The binder covered a largely nonpolar surface of the CobW/HypB/UreG nucleotide-binding domain-containing protein from Opitutus sp. ER46, where a helix presenting proline, phenylalanine and leucine lay beside several loops. The binder was a 72-residue minibinder. All structures and binding outcomes here were computed, and none was measured experimentally.

Target sequence: MPYGPGVSGIRAVSSTPSAPESSPPAALAAGPRCLVLTGTARSGKARWLVDEIRRVQAERPGTRCAVLSAELSPADLKQIAQALPEVALHRLFLPCLCCPGAANLPGEAVKLIESARADWLVVELPVVAATGLLAELTAALHWPREFVVCLDPAWAAARAADTLPPFHALLLQSADRVVSVPR

Starting binder sequence: MKYLLKFKNEDETIEVIVNVPSDNGILTDYFKRVKKGDKKAIKDLEESFEDYFANKLGKDPKKFTLESIKEI

Predicted structure:
Amino acid sequence: MPYGPGVSGIRAVSSTPSAPESSPPAALAAGPRCLVLTGTARSGKARWLVDEIRRVQAERPGTRCAVLSAELSPADLKQIAQALPEVALHRLFLPCLCCPGAANLPGEAVKLIESARADWLVVELPVVAATGLLAELTAALHWPREFVVCLDPAWAAARAADTLPPFHALLLQSADRVVSVPR
Amino acid sequence: MKYLLKFKNEDETIEVIVNVPSDNGILTDYFKRVKKGDKKAIKDLEESFEDYFANKLGKDPKKFTLESIKEI
């Protein structure tokens, strides 16, 4: 008799004890995936971004993406909004290049993730400030992150590696991927 | 270390302040070359700010040249 000395048979299942932990759920504590994108306007970064988001959505249907853009032109933002109407698109305002933390990139990233309920965040940063902003994001947030540099191949081919502008040289040293858009 | 960059075209002057961290030897050496008038370093700087002029300010980026640089 499973009920001999007590009520053990009445407990059909063991309690799941995970509820008492005050920590955020593991999925939110790990954070969304983050793709940090930089490159000149000539690099085709806006088109590459559209293509990459479409590729990810095709491979993982239901993935929610948001885009936080610092430097895409109004035309590029319109292109993205038209191509990806379901993607939350927000501007990161950089009041000056000389004011560390002035844009509050980590706070704006969290706010956009929460308001859009996004699984995946793309942060588009200007070449001249991307290294510093990337460091700020990395120090504040422990999200899985990939740093992508979009490079115009004709521009790059015209230069030897030791003649690249120093901002680009620093980006390439840090990049997880270097990409280009076919013309 | 902060630098005041003055860019000029036919019509206007635009000022930009850039903070160069003292522990970044690549950028520190680069801005020293710009201050000395190194033409390649200046051309690279002008090219690096083209998107800033075009996208942030709505201006033709290829008309702006560096007029002066001052440590502040």
């Amino acid at each position: 008799m499973p009920y001999g000395p007590g009520v053990s048979g009445i407990r059909a299942v063991s309690s799941t004890p995970s509820a008492p932990e005050s920590s955020p759920p593991a999925a939110l504590a790990a954070g969304p995936r983050c793709l940090v994108l930089t490159g000149t306007a000539r690099s085709g970064k806006a088109r590459w971004l559209v293509d990459e988001i479409r590729r990810v959505q095709a491979e993982r249907p239901g993935t929610r993406c948001a885009v936080l853009s610092a430097e895409l032109s109004p035309a590029d933002l319109k292109q993205i909004a038209q191509a990806l109407p379901e993607v939350a698109l927000h501007r990161l305002f950089l009041p000056c290049l000389c004011c560390p933390g002035a844009a509050n990139l980590p706070g704006e990233a969290v706010k956009l993730i929460e308001s859009a309920r996004a699984d995946w965040l793309v942060v588009e940063l200007p070449v001249v400030a991307a290294t510093g902003l990337l460091a700020e994001l990395t120090a504040a947030l422990h999200w899985p992150r990939e740093f992508v540099v979009c490079l115009d191949p004709a521009w790059a081919a015209a230069r030897a590696a030791d003649t690249l502008p120093p901002f680009h040289a620093l980006l390439l040293q840090s990049a997880d991927r270097v990409v280009s858009v076919p013309r | 270390m902060k630098y005041l960059l003055k860019f000029k075209n036919e019509d206007e002057t635009i000022e930009v302040i850039v903070n160069v961290p003292s522990d970044n030897g690549i950028l520190t050496d680069y801005f020293k070359r710009v201050k000395k008038g190194d033409k390649k370093a200046i051309k690279d700087l002008e090219e690096s700010f083209e998107d800033y002029f075009a996208n942030k300010l709505g201006k033709d980026p290829k008309k702006f040249t560096l007029e002066s640089i001052k440590e502040i």

At the start, the binder's strand 2 lay against target C98, and its helix 1 covered target P166, F167 and L170. Its helix 2 reached target A41, L97, V128, W155, R159, P165 and F167. Each candidate was made from the incumbent, the best design so far, and compared with it.

## Candidate 1: Y30H/S48A

Binder Y30, in helix 1, rested on target P166, and S48, in helix 2, on target F167. According to the prediction, the Y30H/S48A variant bound better than the starting design, and it became the incumbent. Both new residues kept the same partners, and binder D44 gained contact with target P166. Alanine may have suited the phenyl ring better than a hydroxyl did, but neither substitution was tested alone.

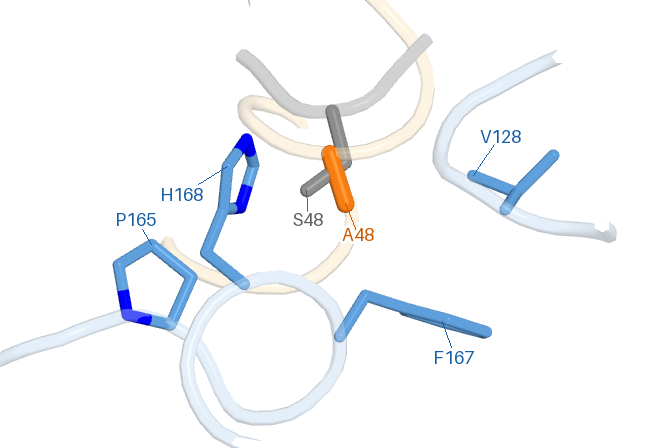
S48A beside target V128, P165, F167 and H168, with the old side chain gray, the new one orange and target residues blue. In every panel, a dashed line is a polar contact in that particular model; the description keeps to bonds found in a majority of the models.

## Candidate 2: N19Y/H30M

Binder N19, in strand 2, grazed target L97, while H30 lay on target P166. When N19Y/H30M was introduced, the modelled complex was weaker. Y19 formed a backbone hydrogen bond with target L97 and contacted C98, C99 and P100, while M30 extended to target F167. Binder D51 also sat close to target E71, and repulsion between them may have offset the added contacts.

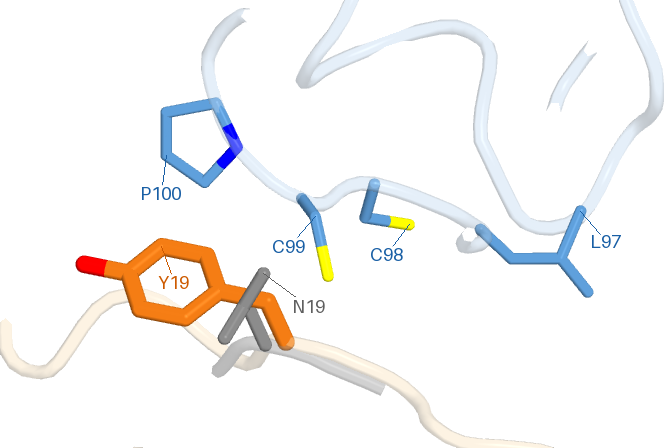
N19Y with target L97, C98, C99 and P100.

## Candidate 3: V18A/F31L

Binder V18, in strand 2, brushed target L97, and F31, in helix 1, packed against target F167. Our model estimated that V18A/F31L greatly diminished binding. Neither smaller residue held a steady target contact, and binder I26 lost target L170. Loss of nonpolar packing was the likely cost, though its division between the two sites was unknown.

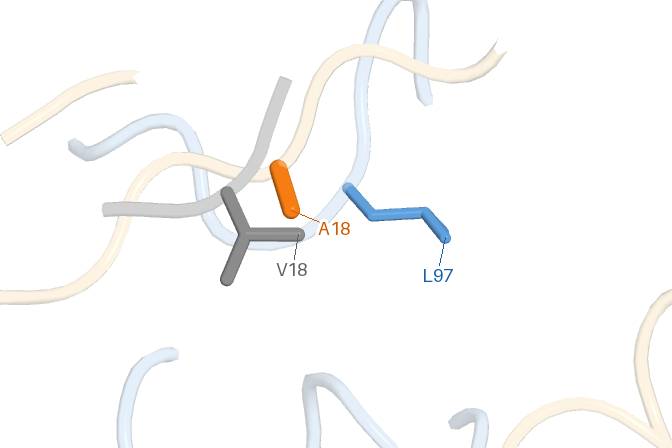
V18A with target L97.

## Candidate 4: H30L

H30L replaced the binder histidine lying on target P166. Benchmarked against the incumbent, the variant ranked lower for predicted binding. Leucine kept P166 and added target F167, so a broader nonpolar contact was not enough. The position may have preferred the flat shape or polarity of histidine.

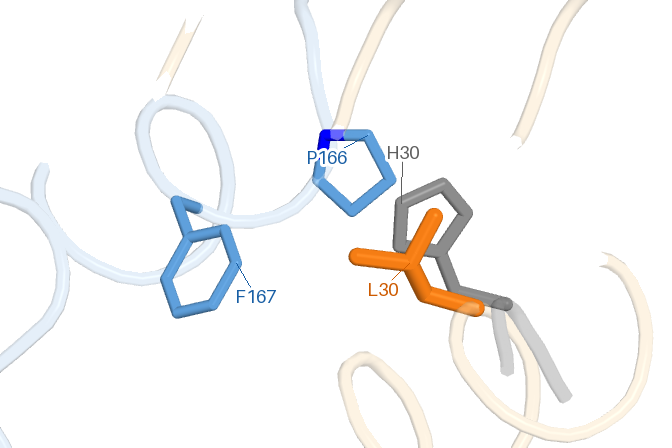
H30L with target P166 and F167.

## Candidate 5: N19A/I26D

Binder N19 only skimmed target L97, whereas I26, in helix 1, covered target P166 and L170. The N19A/I26D variant was predicted to be a worse binder than the incumbent. A19 contacted target C98, but D26 kept just a faint contact with target Q173. Trading isoleucine for a carboxylate beside a nonpolar patch was a plausible cause, although it was not isolated.

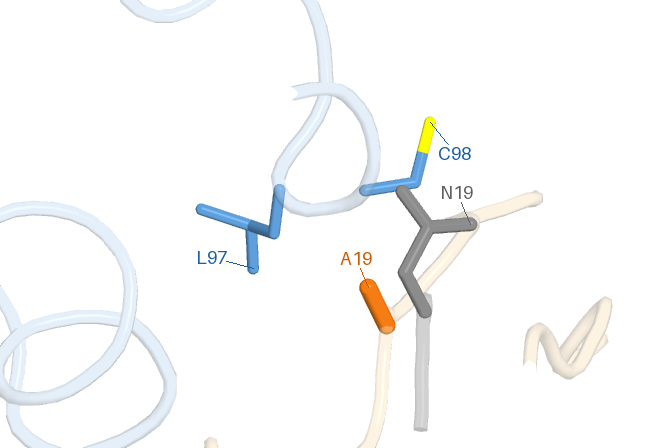
N19A with target L97 and C98.

## Candidate 6: D44A/K56Y

In binder helix 2, D44 lay against target P165 and P166, and K56 scarcely reached target E71. According to the prediction, D44A/K56Y bound less well than the incumbent. Y56 met target F93 and L94 and hydrogen-bonded to the L94 backbone. However, A44 only grazed P166, and binder E47 lost its hydrogen bond to target W155 and its salt bridge with R159. Either substitution could have been responsible.

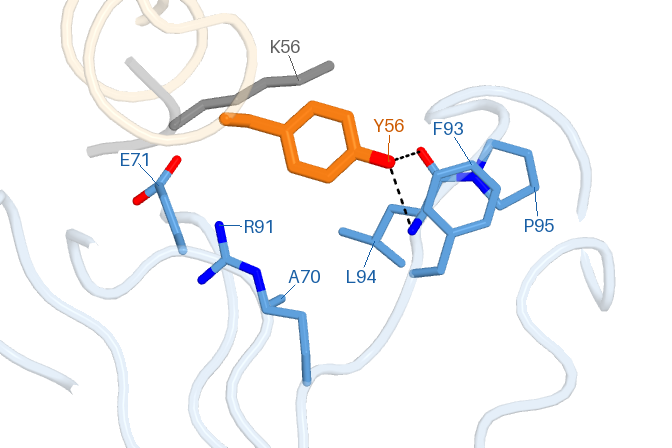
K56Y with target E71, R91, F93 and L94.

## Candidate 7: F49W

Binder F49, in helix 2, sat against target L97 and V128. When F49W was introduced, the computed complex was weaker. Tryptophan kept both partners, and binder I26 and H30 gained target Q173 and F167, respectively. Binder E47 lost its two polar links, and D51 approached the like charge of target E71. The larger ring may have nudged the helix out of its preferred seat.

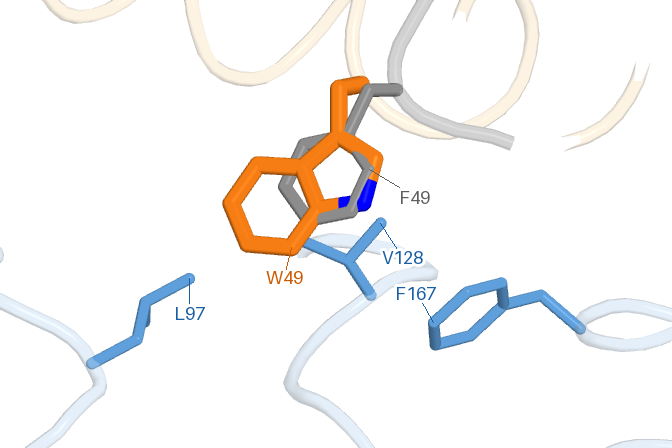
F49W with target L97, V128 and F167.

## Candidate 8: I17P/D44F

Binder I17, in strand 2, lightly touched target L97 and C98, and D44 contacted target P165 and P166. Our model estimated that I17P/D44F sharply reduced binding. P17 met C98 and F44 kept both prolines, but the pose shifted. Binder E50 and D51 gained salt bridges with target R42 and K45, while binder V16 lost target L97 and binder E47 lost its polar links. Proline, which lacks a backbone NH, may have distorted the strand, though F44 could also have contributed.

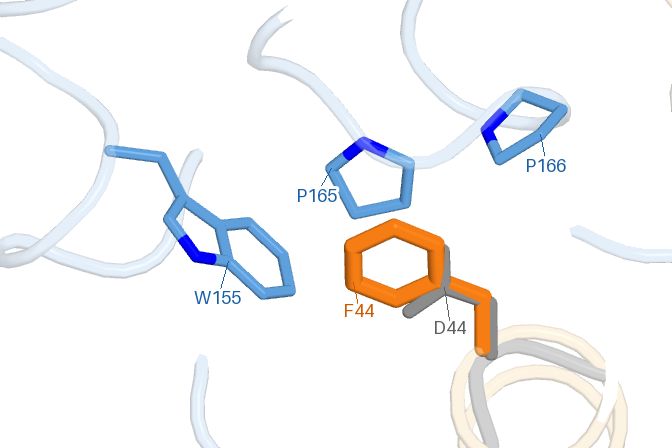
D44F with target W155, P165 and P166, the old binder superimposed on the new pose.

## Candidate 9: N24Y/H30L

Binder N24, in a loop, grazed target L170, and H30 rested on target P166. Against the incumbent, N24Y/H30L ranked far lower for predicted binding. Y24 contacted target T131 and L170, and L30 again reached target F167. The drop exceeded that of H30L alone, suggesting that tyrosine added a cost that its contacts did not explain.

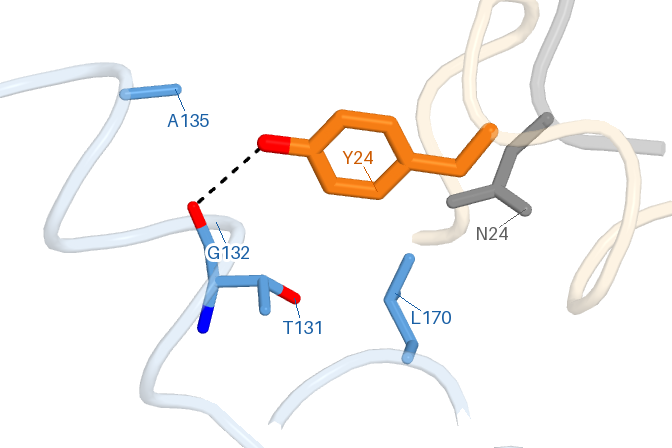
N24Y with target T131, G132, A135 and L170.

## Candidate 10: K56V

Binder K56, in helix 2, made only marginal contact with target E71. The K56V variant was predicted to be a better binder than the incumbent and replaced it. Valine packed against target E71 and L94, and binder N55 gained a backbone hydrogen bond to target R91. A compact nonpolar side chain apparently fitted well enough to outweigh both the loss of binder E47's polar links and the approach of D51 to target E71.

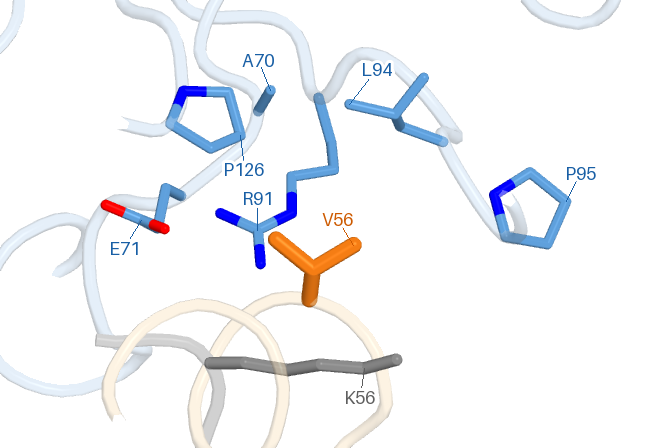
K56V with target A70, E71, R91 and L94.

## Candidate 11: V56Y

V56Y replaced the binder valine now seated against target E71 and L94. According to the prediction, the variant bound far worse than the incumbent. Tyrosine contacted target F93 and L94 and hydrogen-bonded to the L94 backbone, and binder E47 regained its links. Packing against target E71 disappeared, however, and binder V16 lost target L97. The ring was probably too bulky for the fit valine allowed, consistent with candidate 6.

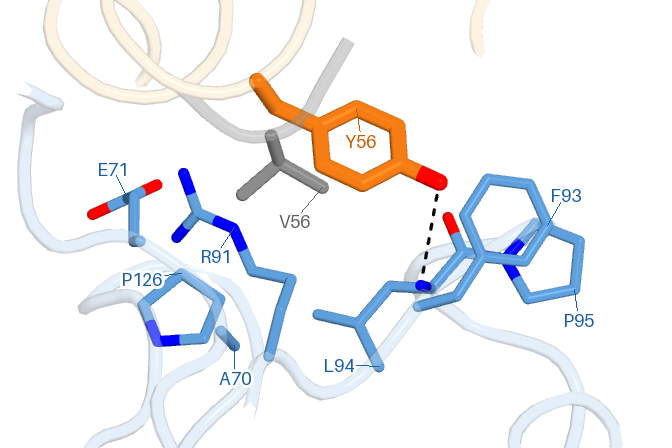
V56Y with target E71, F93, L94 and P95.

## Candidate 12: V18L/P21A

In the incumbent, neither V18 in strand 2 nor P21 in the following loop touched the target steadily. When V18L/P21A was introduced, the modelled complex was tighter, and both substitutions were carried forward. L18 bridged target L97 and F167, A21 brushed target T131, and binder D23 gained target L170. Binder D44 lost target P166, and F49 lost target L97. Leucine's longer reach plausibly joined two nonpolar patches, though a more flexible loop may also have helped.

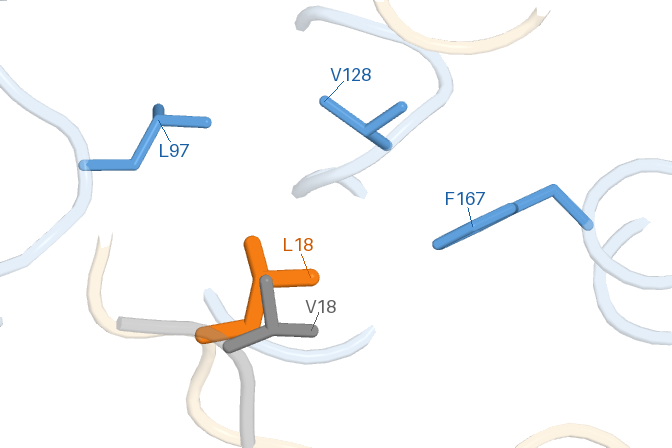
V18L with target L97, V128 and F167, the old binder superimposed on the new pose.

## Candidate 13: N55P/V56I

In binder helix 2, N55 contacted target E71 and S73 and made a backbone hydrogen bond to R91, while V56 lay on target E71 and L94. Our model estimated that N55P/V56I greatly diminished binding. P55 merely grazed target E71, and I56 only skimmed target A70 and E71. Proline probably disturbed this end of the helix, although the extra bulk of isoleucine could not be excluded.

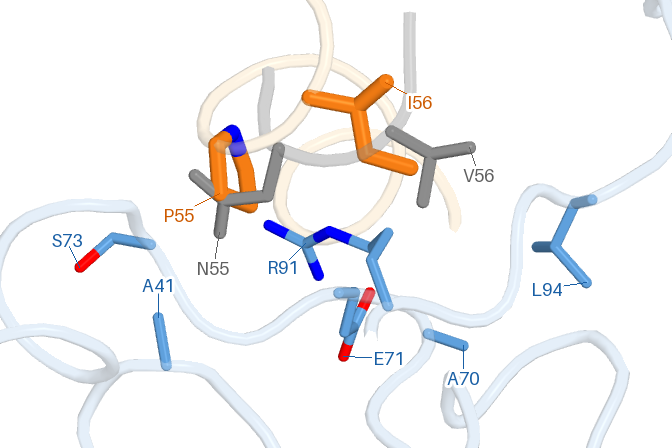
N55P/V56I with target A70, E71, S73, R91 and L94.

## Candidate 14: E12Y/L57V

Binder E12, in a loop, had no stable target contact, and L57, in helix 2, just reached target L94. Benchmarked against the incumbent, E12Y/L57V ranked lower for computed binding. Neither new residue engaged the target steadily; binder D23 lost target L170, while D44 regained target P166. These small changes did not clearly explain the result.

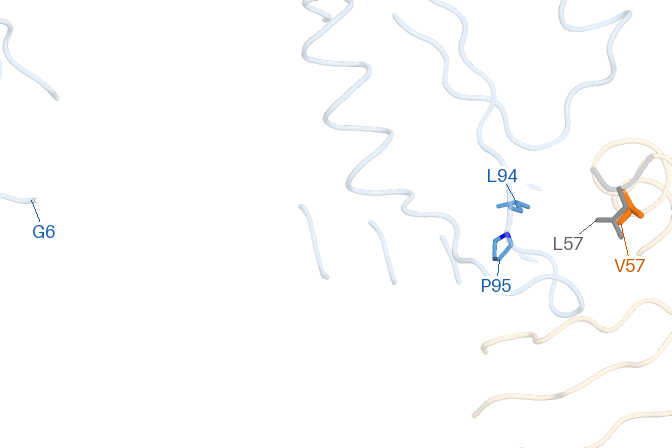
L57V with target G6, L94 and P95.

## Candidate 15: D23A/F31Y

Binder loop residue D23 lay against target L170, and F31 against target F167. The D23A/F31Y variant was predicted to be a poorer binder than the incumbent. A23 lost steady contact, and Y31 only brushed F167. Both substitutions thinned the coverage of the target helix, and the tyrosine hydroxyl may have been awkward in nonpolar surroundings.

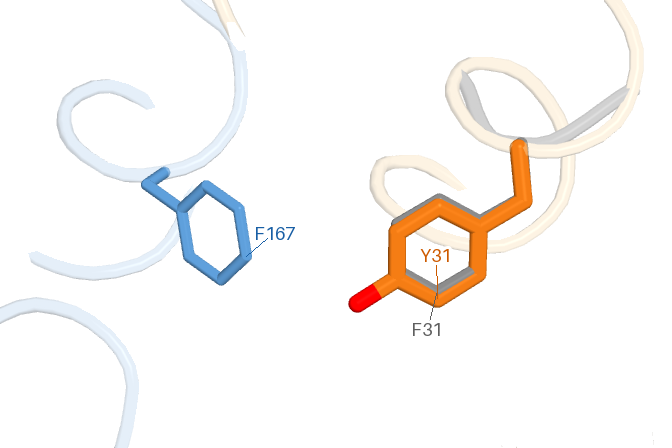
F31Y with target F167.

## Candidate 16: L45I/Y52F

In binder helix 2, L45 contacted target F167, while Y52 lay on target L97 and made a backbone hydrogen bond to E71. According to the prediction, L45I/Y52F bound about as well as the incumbent, which was retained. F52 kept both interactions and added target P126 and V128, whereas I45 only grazed target P166 and F167. Gains and losses may have cancelled, and the Y52 hydroxyl appeared dispensable in this pairing.

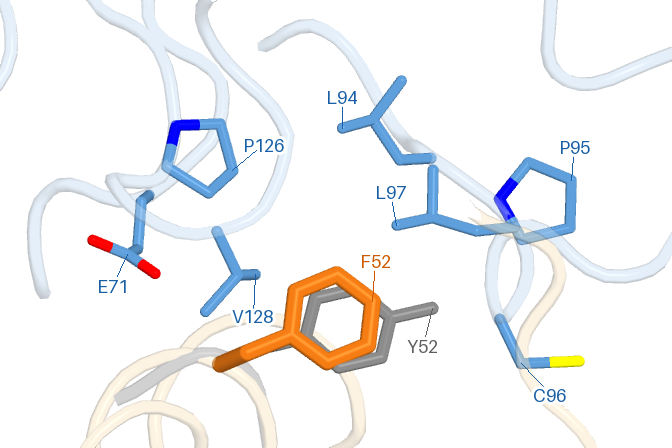
Y52F with target E71, L97, P126 and V128.

## Candidate 17: A21P/H30Y

A21P/H30Y restored two starting residues, where binder A21 had brushed target T131 and H30 had rested on target P166. With this pair introduced, the predicted complex was much weaker. P21 skimmed target T131 and G132, and Y30 contacted target P166 and F167. Target L170 gained binder N24 but lost D23 and I26, and target F167 lost binder F49. A stiffer loop, a larger ring or both may have unsettled the packing on the target helix.

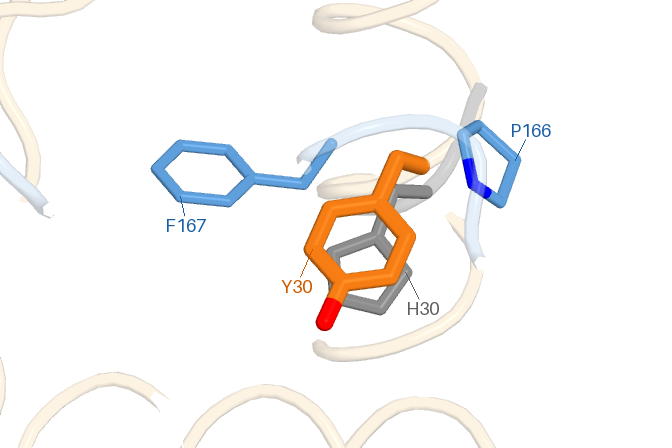
H30Y with target P166 and F167.

## The final design

Candidate 12 was the best design overall. It carried V18L/P21A/Y30H/S48A/K56V, ranked far above the start for predicted binding, and had a confidently modelled interface.

Final binder sequence: MKYLLKFKNEDETIEVILNVASDNGILTDHFKRVKKGDKKAIKDLEEAFEDYFANVLGKDPKKFTLESIKEI

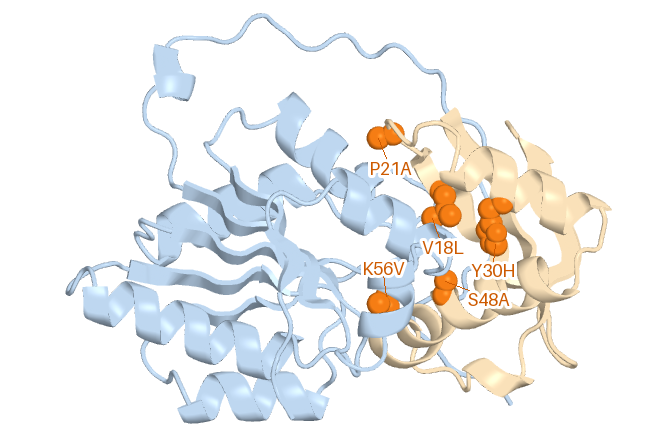
The final complex, with the target pale blue, the binder pale orange and side chains that differ from the start as orange spheres.

## What the predictions favored

The predictions favored closely fitted nonpolar coverage of target F167 and L97. Binder L27, F31, L45, A48 and F49 gathered around F167, binder V16 and Y52 covered L97, and binder L18 spanned both. Binder I26 added nonpolar packing on target P166 and L170, while I17 made a backbone hydrogen bond with target C98.

Single substitutions gave the firmest preferences in the binder: histidine over leucine at 30, phenylalanine over tryptophan at 49, and compact valine over lysine or tyrosine at 56, facing target E71 and L94. Leucine at 18 and alanine at 21 and 48 were favored only as members of pairs. Among polar contacts, the best design kept backbone hydrogen bonds linking binder D51, Y52 and N55 to target A41, E71 and R91, respectively, but did without binder E47's salt bridge.

Paired substitutions argued, less firmly, against proline at binder position 17, 21 or 55, charge at 26, tyrosine at 24, and replacing F31. Extra contacts alone were a poor guide, since larger side chains often touched more of the target while predicted binding fell.